# Side-chain requirements for a minibinder against a NAC domain

A site built mostly from β-strands poses a mixed chemical problem: a binder must cover nonpolar side chains while leaving the polar groups among them, including any exposed backbone, with partners to replace water. The target here, a NAC domain-containing protein from Leersia perrieri, presented such a surface to an 83-residue minibinder. All structures and effects on binding described below came from computational prediction, with no laboratory measurement.

Target sequence: MSEFVFDRVPPKDTENLIHHADLYGGEPNDLAGMFAPVERCDNGDRFFFTSCKQHNESERKAGDGTWVRLSNMEVKNDEGVKVGETQSFRFKKDGMYTEWLMEEHHCAVQQAVASEEEPVICRMYML

Starting binder sequence: MEELEKVYNLNGVKVRVVAEIDDEGDEVTITLFPQLKDKDEEEEEALRITIPKAEASEETIYKIMPLAALLVVQRLFQRRRRR

Structure prediction before any mutation:
Amino acid sequence: MSEFVFDRVPPKDTENLIHHADLYGGEPNDLAGMFAPVERCDNGDRFFFTSCKQHNESERKAGDGTWVRLSNMEVKNDEGVKVGETQSFRFKKDGMYTEWLMEEHHCAVQQAVASEEEPVICRMYML
Amino acid sequence: MEELEKVYNLNGVKVRVVAEIDDEGDEVTITLFPQLKDKDEEEEEALRITIPKAEASEETIYKIMPLAALLVVQRLFQRRRRR
Repeated sequence: MSEFVFDRVPPKDTENLIHHADLYGGEPNDLAGMFAPVERCDNGDRFFFTSCKQHNESERKAGDGTWVRLSNMEVKNDEGVKVGETQSFRFKKDGMYTEWLMEEHHCAVQQAVASEEEPVICRMYML
Repeated sequence: MEELEKVYNLNGVKVRVVAEIDDEGDEVTITLFPQLKDKDEEEEEALRITIPKAEASEETIYKIMPLAALLVVQRLFQRRRRR
């Protein structure tokens, strides 16, 4: 099944829970033991609403490892103005990349605050 | 019941986002409806998000709505991909 995952929103009494938790406060193996993945998902998708203090960096520290940025995709409105972006990461620990992946979704308009923290929604999953 | 509604335009896709706050329940439900075509389109629910009401101030809800819309749009463009 190489189709989309998110178009499989279950009936409304089944949930796609976004966890309000600090994705950067633990390593993905530990987070996976604490937070349930979306049901019927092959990649063990977990979604987090969290605050990112490292949004100006190419890496995100987590425990004894690091999310290393792989790519960045811009999102634009009808006027061609950037209104958001999605950054992709792979977790690296002990000098070796793991099978854990993360997507970090940013809304450029609302998080252009002078604050150090930026709200993001993240997808954490395995290859 | 209280509702908050916004429409976001992201990479040429309009996403209608509805947050429903049940005064008697413990949850806020955010439902996302991307528009598939401009004309004869029928809105279909692409994603439903549930948040505990204790964690869902109005400020938090308004931060989540555009981020969830981005999530939906980006995953639409990533299906089948291509890139």

In the starting model, the binder's helix lay across the target's strands, flanked by contacts from the binder's first and fourth strands. Each design was made from, and compared with, the best one so far, called the baseline. All edits were to the binder, and target residues are identified as such.

## The helix face

Design 1 carried Q74L, at a helix glutamine that hydrogen-bonded to target T86 and rested against target H105. It was expected to be a much weaker binder than the start. No reliable bound arrangement emerged. Leucine is similar in size but cannot form the hydrogen bond, so the loss of a polar partner for target T86 was a plausible cause.

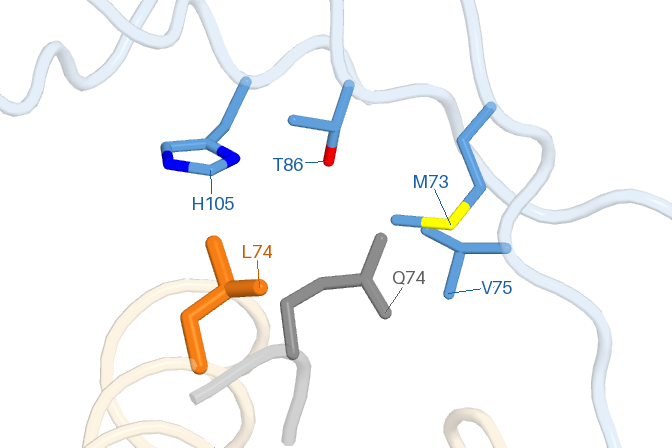
Q74L beside target M73, V75, T86 and H105, with the old side chain in gray, the new one in orange and target residues in blue. Only one of the repeated predictions is pictured each time, with dashes for its possible hydrogen bonds; the discussion ignores those that don't recur across predictions.

Design 2 combined A46Y+Y62E+K63Y+R75I. In the helix, K63 lay against target P119, while Y62 and R75 grazed target Q110 and D45, respectively; A46, in the fourth strand, brushed target F6 and V9. A weaker binder was expected. The complex could not be modelled with confidence, leaving no contacts to show which edit was responsible.

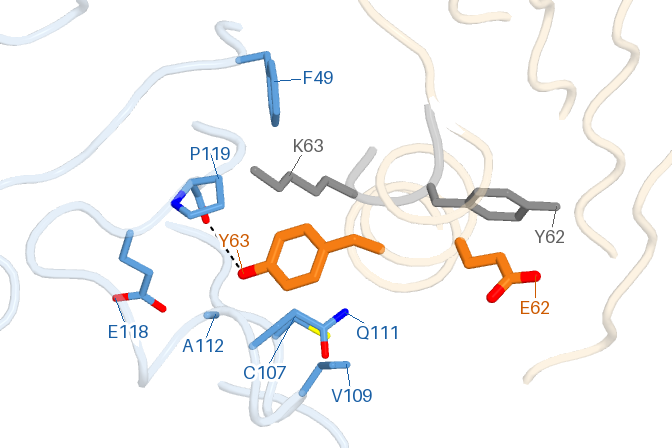
K63Y and Y62E, with target F49, C107, V109 and P119 among the surrounding residues.

In design 3, E55N+R75H replaced a loop glutamate hydrogen-bonded to target H20 and the helix arginine near target D45. This pair was expected to make a weaker binder. N55 held no persistent contact, H75 settled against target F47 and R123, and the binder shifted so that its R79 approached target R123. The lost hydrogen bond and the neighbouring positive charges may both have contributed.

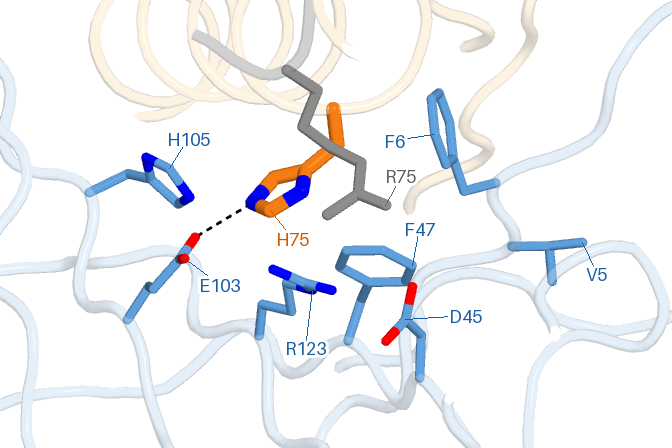
R75H near target D45, F47, E103 and R123.

Design 4 made the single edit L70M, where the helix leucine touched target V75, G84 and C107. It was expected to be a much stronger binder and became the baseline. Methionine kept target G84 and C107 and exchanged V75 for H105 and H106. As the binder repositioned, K63 met target Q110 and Q78 hydrogen-bonded to target R123. The flexible, unbranched side chain probably let the helix sit better against the sheet.

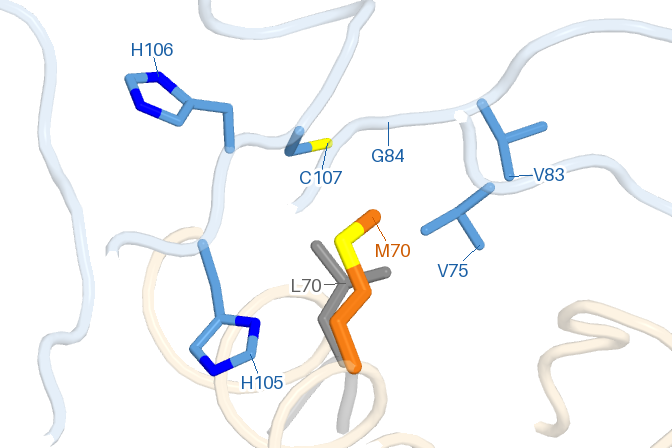
L70M among target V75, G84, H105, H106 and C107.

## The helix and its supporting strands

Design 5 reversed a charge with E3R, at a first-strand position that had no lasting contact with the target. Expected binding was essentially unchanged, and the edit was not kept. Arginine found no steady partner either, consistent with a position outside the interface.

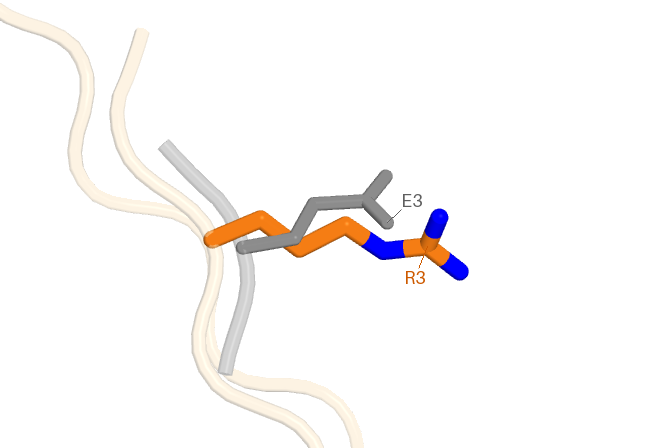
E3R, with no target residue near enough to be drawn.

Design 6 carried E20G+T60I+L67N+Q78D. E20 lay off the interface in the second strand. Along the helix, T60 touched target F49, L67 nestled among target H106, C107, P119, V120 and I121, and Q78 hydrogen-bonded to target E103 and R123. The result was expected to be a much weaker binder.

In the shifted complex, I60 still touched target F49, but N67 packed only against target I121, while hydrogen-bonding to the backbone of target C107. D78 brought a negative charge near target E103. Reduced nonpolar burial and charge repulsion were likely costs, though neither was isolated.

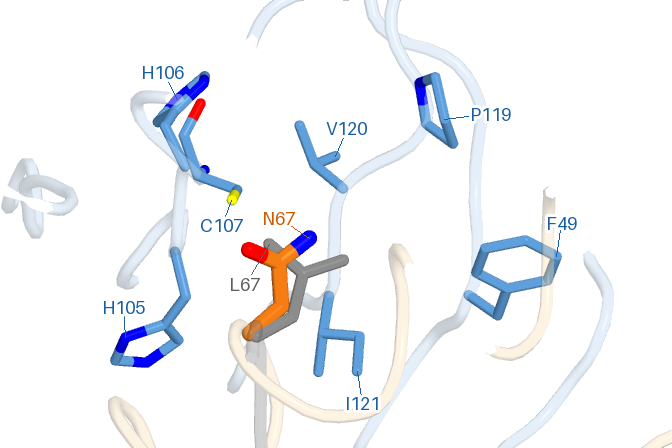
L67N with target H106, C107, P119, V120 and I121.

The edits in design 7, I64N+L71E, fell on two helix residues: I64 touched target F49, and L71 touched target F47 and H105. A much weaker binder was expected, and its placement on the target was uncertain. An amide and a carboxylate are costly to remove from water, which probably made them poor covers for this aromatic patch.

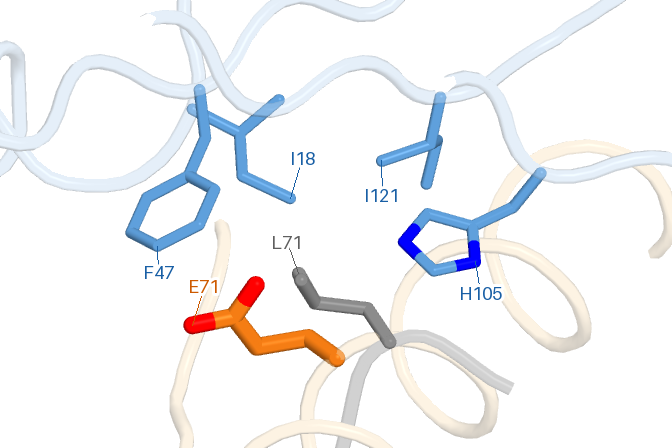
L71E, with the variant laid onto the earlier design's pose, beside target I18, F47, H105 and I121.

Design 8 combined T50L+I64L+P66F+M70W. T50, in the fourth strand, had no stable target partner; in the helix, I64 met target F49, P66 met target C107, and M70 lay over target G84, H105, H106 and C107. It was expected to be a much weaker binder. No dependable complex was obtained. Two large rings may have crowded the space around target C107, although the other edits could not be excluded.

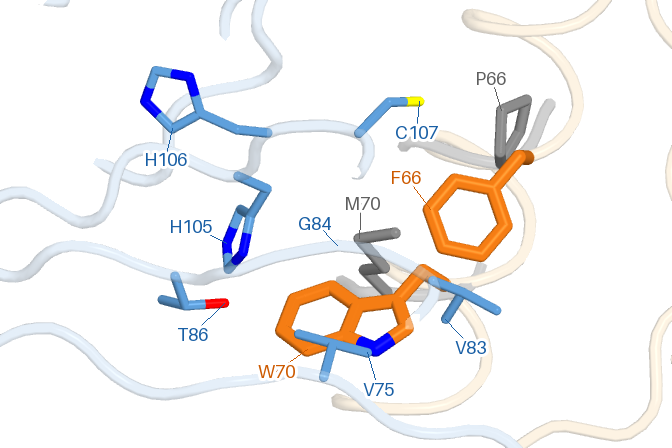
M70W and P66F near target V75, G84, H105 and C107.

Design 9 exchanged isomers with L67I, at the helix leucine surrounded by target H106, C107, P119, V120 and I121. This alone was expected to give a much weaker binder. Isoleucine reached target H105 but lost P119 and V120. The binder also shifted, separating L10 and N11 from target V75 and breaking the backbone hydrogen bond between N11 and target K76. Together with L67N, this suggested that the site favoured leucine's shape as well as its nonpolar character.

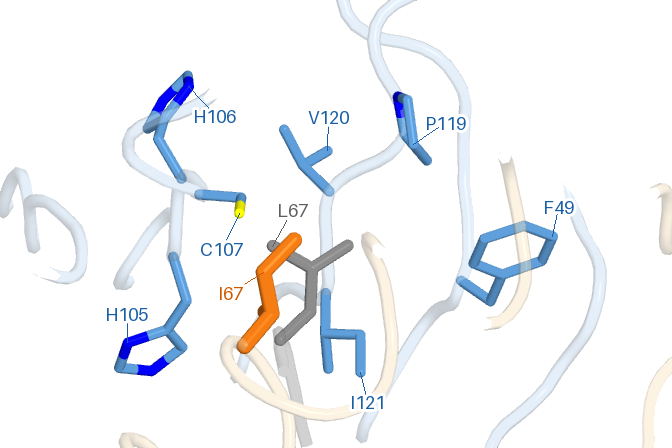
L67I among target H105, H106, C107, P119, V120 and I121.

In design 10, L10A+T50H altered a first-strand leucine resting on target V75 and a fourth-strand threonine without a steady contact. The expectation was a much weaker binder, so the L70M baseline stood. The binder could not be placed reliably. Alanine may have been too short to cover target V75, but the effect of the histidine was not separated.

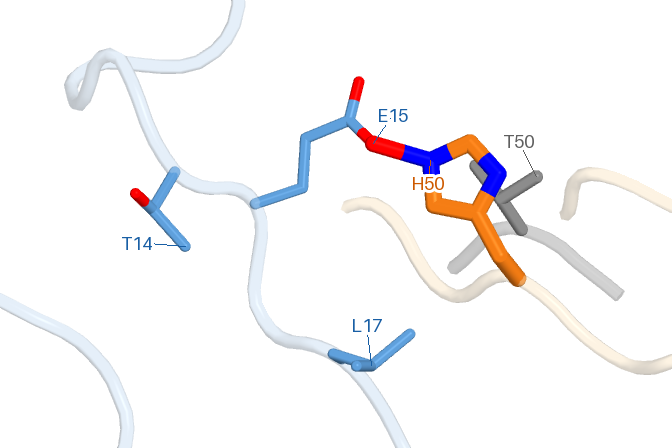
T50H near target T14, E15 and L17.

## The fourth strand and its surroundings

Design 11 changed adjacent fourth-strand residues with R48H+I49L. R48 only skimmed target P10 and L17, while I49 lay against target I18. It was expected to be a stronger binder, and both edits entered the baseline.

H48 made a hydrogen bond to target N16 through its backbone, and L49 touched target F47 as well as I18. T50 paired its backbone with those of target N16 and I18, and N11 gained a hydrogen bond to the backbone of target E74, although L67 lost target P119. Better strand pairing was the likely benefit, with neither edit individually established as its source.

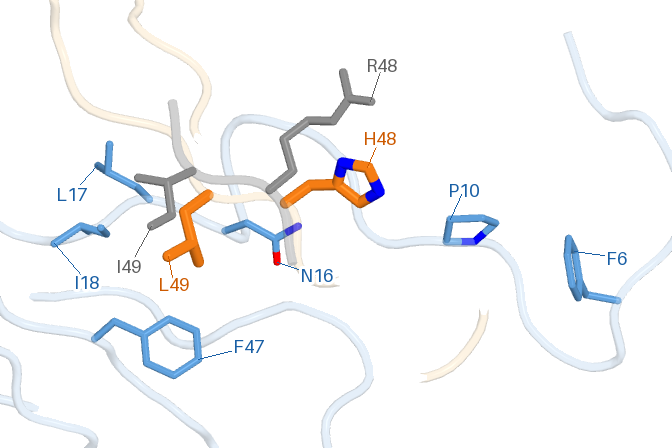
R48H and I49L beside target N16, L17, I18 and F47.

Design 12 carried T50V+Q78L. Besides its strand pairing, T50 hydrogen-bonded to the backbone of target D13, while Q78 in the helix bonded to target E103 and R123. A weaker binder was expected. V50 preserved the pairing and touched target E15 but lost the bond to target D13, and L78 scarcely reached its two charged neighbours. Removing side-chain hydrogen bonds probably outweighed the added packing; M70 also lost contact with target H105.

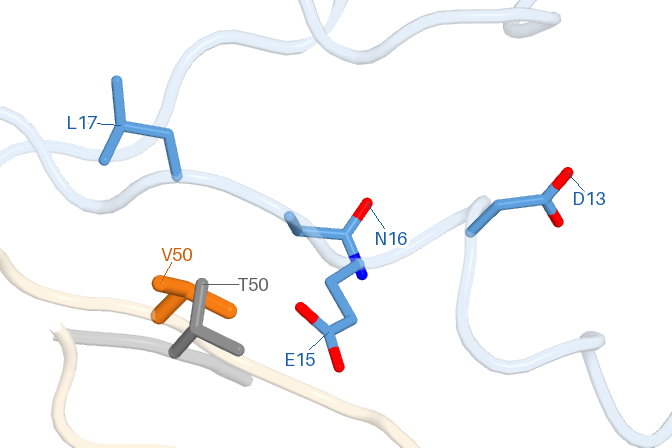
T50V alongside target D13, E15, N16 and L17.

Design 13 combined V18I+E20I+L47F+T60M. In the baseline, V18 and E20 in the second strand and L47 in the fourth had no persistent target contacts, and T60 in the helix touched target F49. The combination was expected to be a stronger binder, and all four edits were carried forward.

Binder F47 lay against target N16, I18 and F47, M60 reached target P119, and the two new isoleucines stayed off the interface. The strand pairing rearranged, with A46 gaining backbone hydrogen bonds to target N16 as T50 lost its own. The ring plausibly filled nonpolar space beside the paired strands, but no design isolated its contribution.

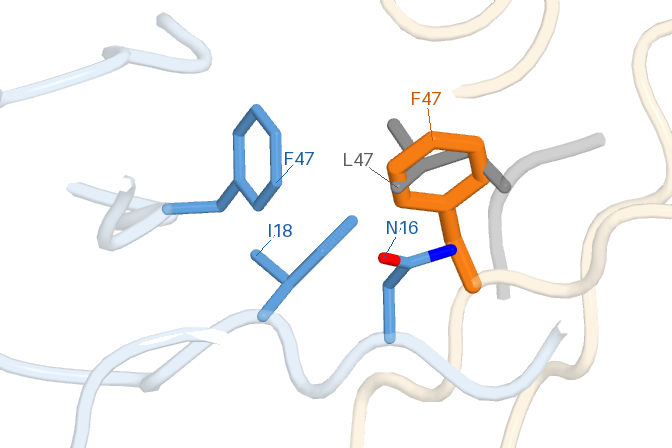
L47F, with the old binder laid onto the new pose, beside target N16, I18 and F47.

Design 14 introduced D22N+F33W+E45Q+M60F. D22 and F33, in the second and third strands, lacked steady contacts; loop residue E45 hydrogen-bonded to target N16, and M60 touched target P119. It was expected to be a weaker binder. W33 reached target R8, V9 and P10, but Q45 only grazed target N16. F60 moved onto target F49, which I51 no longer touched, and P52 and E55 lost target H20. The new aromatic contacts apparently did not repay these losses.

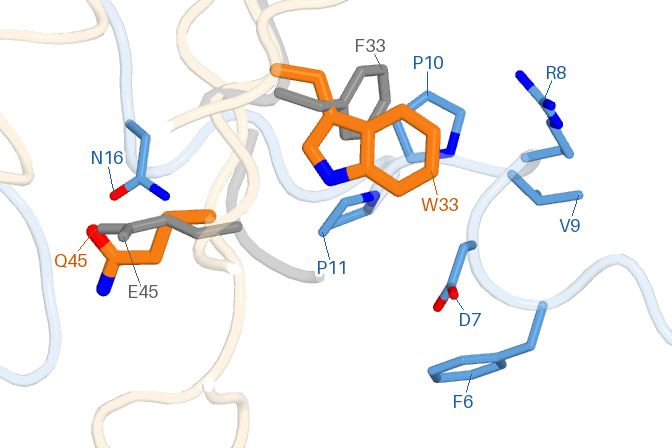
F33W and E45Q near target R8, V9, P10 and N16.

In design 15, F33Y added a hydroxyl to the third-strand ring, which had no regular target partner. The binder was expected to be neither stronger nor weaker, and the baseline was retained. Y33 made only glancing contact with target D13, probably too little to matter.

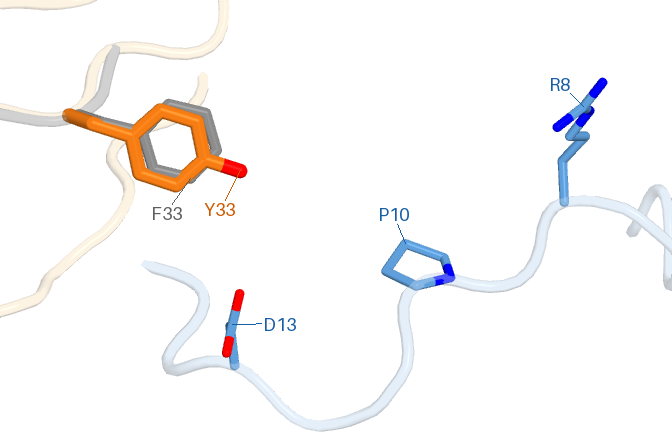
F33Y with target R8, P10 and D13.

Design 16 carried T50V+R82K. T50 now merely brushed target H20, as R82 at the end of the helix did target N43. Expected binding stayed about the same, and neither edit was adopted. Both contacts remained marginal. The tolerance of valine hinted that Q78L had been the costly edit in design 12, although T50 had different partners there.

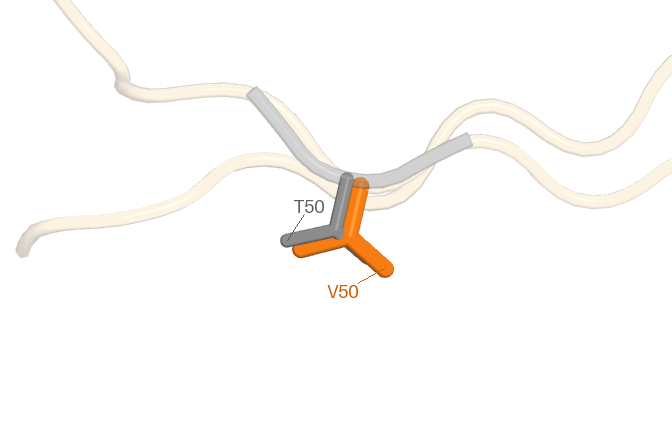
T50V, with no target residue within drawing distance.

## Helix contacts across the target sheet

Design 17 changed neighbouring helix residues with Q74S+R75L. Q74 lay against target T86, E103 and H105, whereas R75 had no sustained contact. The pair was expected to yield a weaker binder. S74 hydrogen-bonded to target E103 and L75 met target F47 and R123, but the binder moved, and its A46 and F47 lost their contacts with target N16. Taken with Q74L, this suggested that position 74 benefited from both length and polarity, though R75L may have shared the cost.

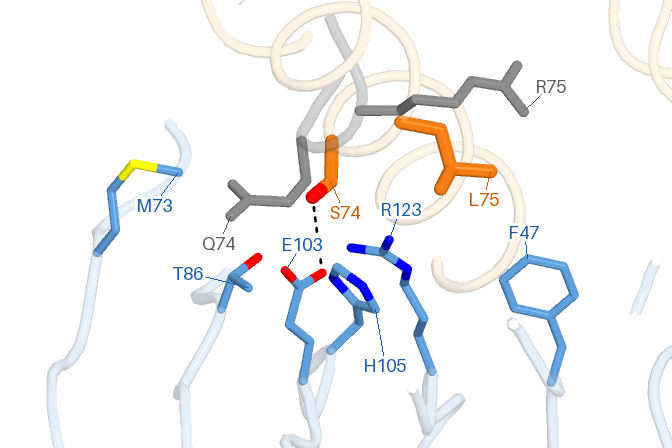
Q74S and R75L among target F47, T86, E103, H105 and R123.

Design 18 made the single edit I64H, at the helix isoleucine resting on target F49. A much weaker binder was expected. Histidine still touched that ring, but I51 lost it, P52 lost target H20, and M60 lost target P119. A flat, polar side chain probably disturbed the surrounding nonpolar cluster.

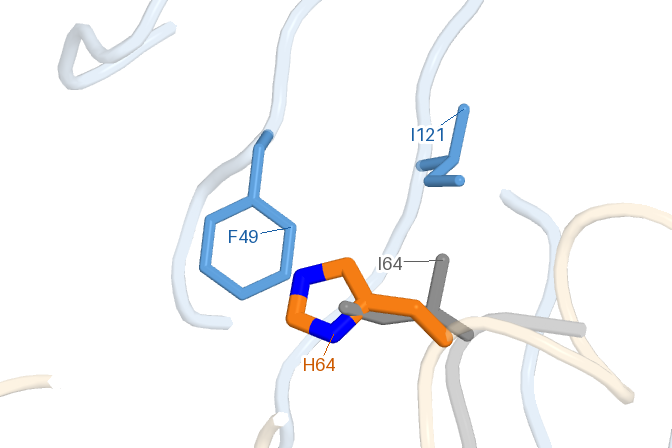
I64H beside target F49 and I121.

## The interface as a whole

Design 13 was the best overall and was expected to be a much stronger binder than the start. It had accumulated V18I+E20I+L47F+R48H+I49L+T60M+L70M, and its interface was modelled with confidence.

Final binder sequence: MEELEKVYNLNGVKVRVIAIIDDEGDEVTITLFPQLKDKDEEEEEAFHLTIPKAEASEEMIYKIMPLAAMLVVQRLFQRRRRR

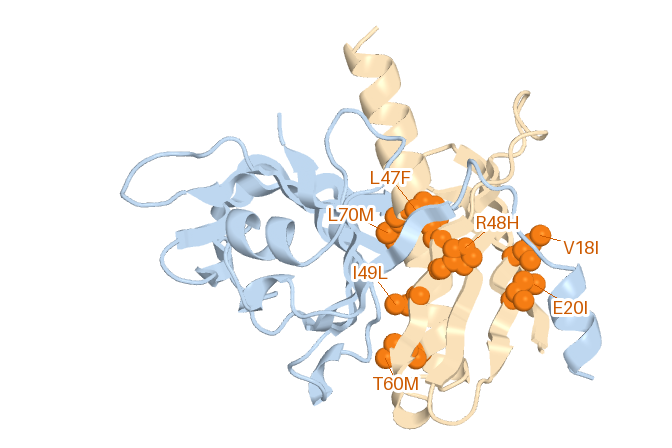
The whole final complex, with the target in pale blue, the binder in pale orange and side chains that differ from the start as orange spheres.

The predictions favoured a closely fitted nonpolar helix face. Single edits gave the clearest support for methionine at 70 over target H105, H106 and C107, leucine at 67 against target V120 and I121, and isoleucine at 64 on target F49. Evidence for L71 on target F47 and L10 on target V75 came only from combined edits. Further along the helix, the models favoured long, neutral polar side chains: Q74 beside target T86, and Q78 hydrogen-bonded to target E103, R123 and Y125.

Beside the helix, the favoured designs paired the fourth strand's backbone with target N16 and I18, ultimately through A46 and H48, while binder F47, L49 and I51 covered adjacent side chains. Edits at peripheral positions 3 and 82 made little predicted difference. The predictions argued against polar residues in the nonpolar core, β-branching at 67 and leucine at 74, and, less directly, against bulky rings at 66 and 70, an acid near target E103, and new contacts gained at the expense of strand pairing.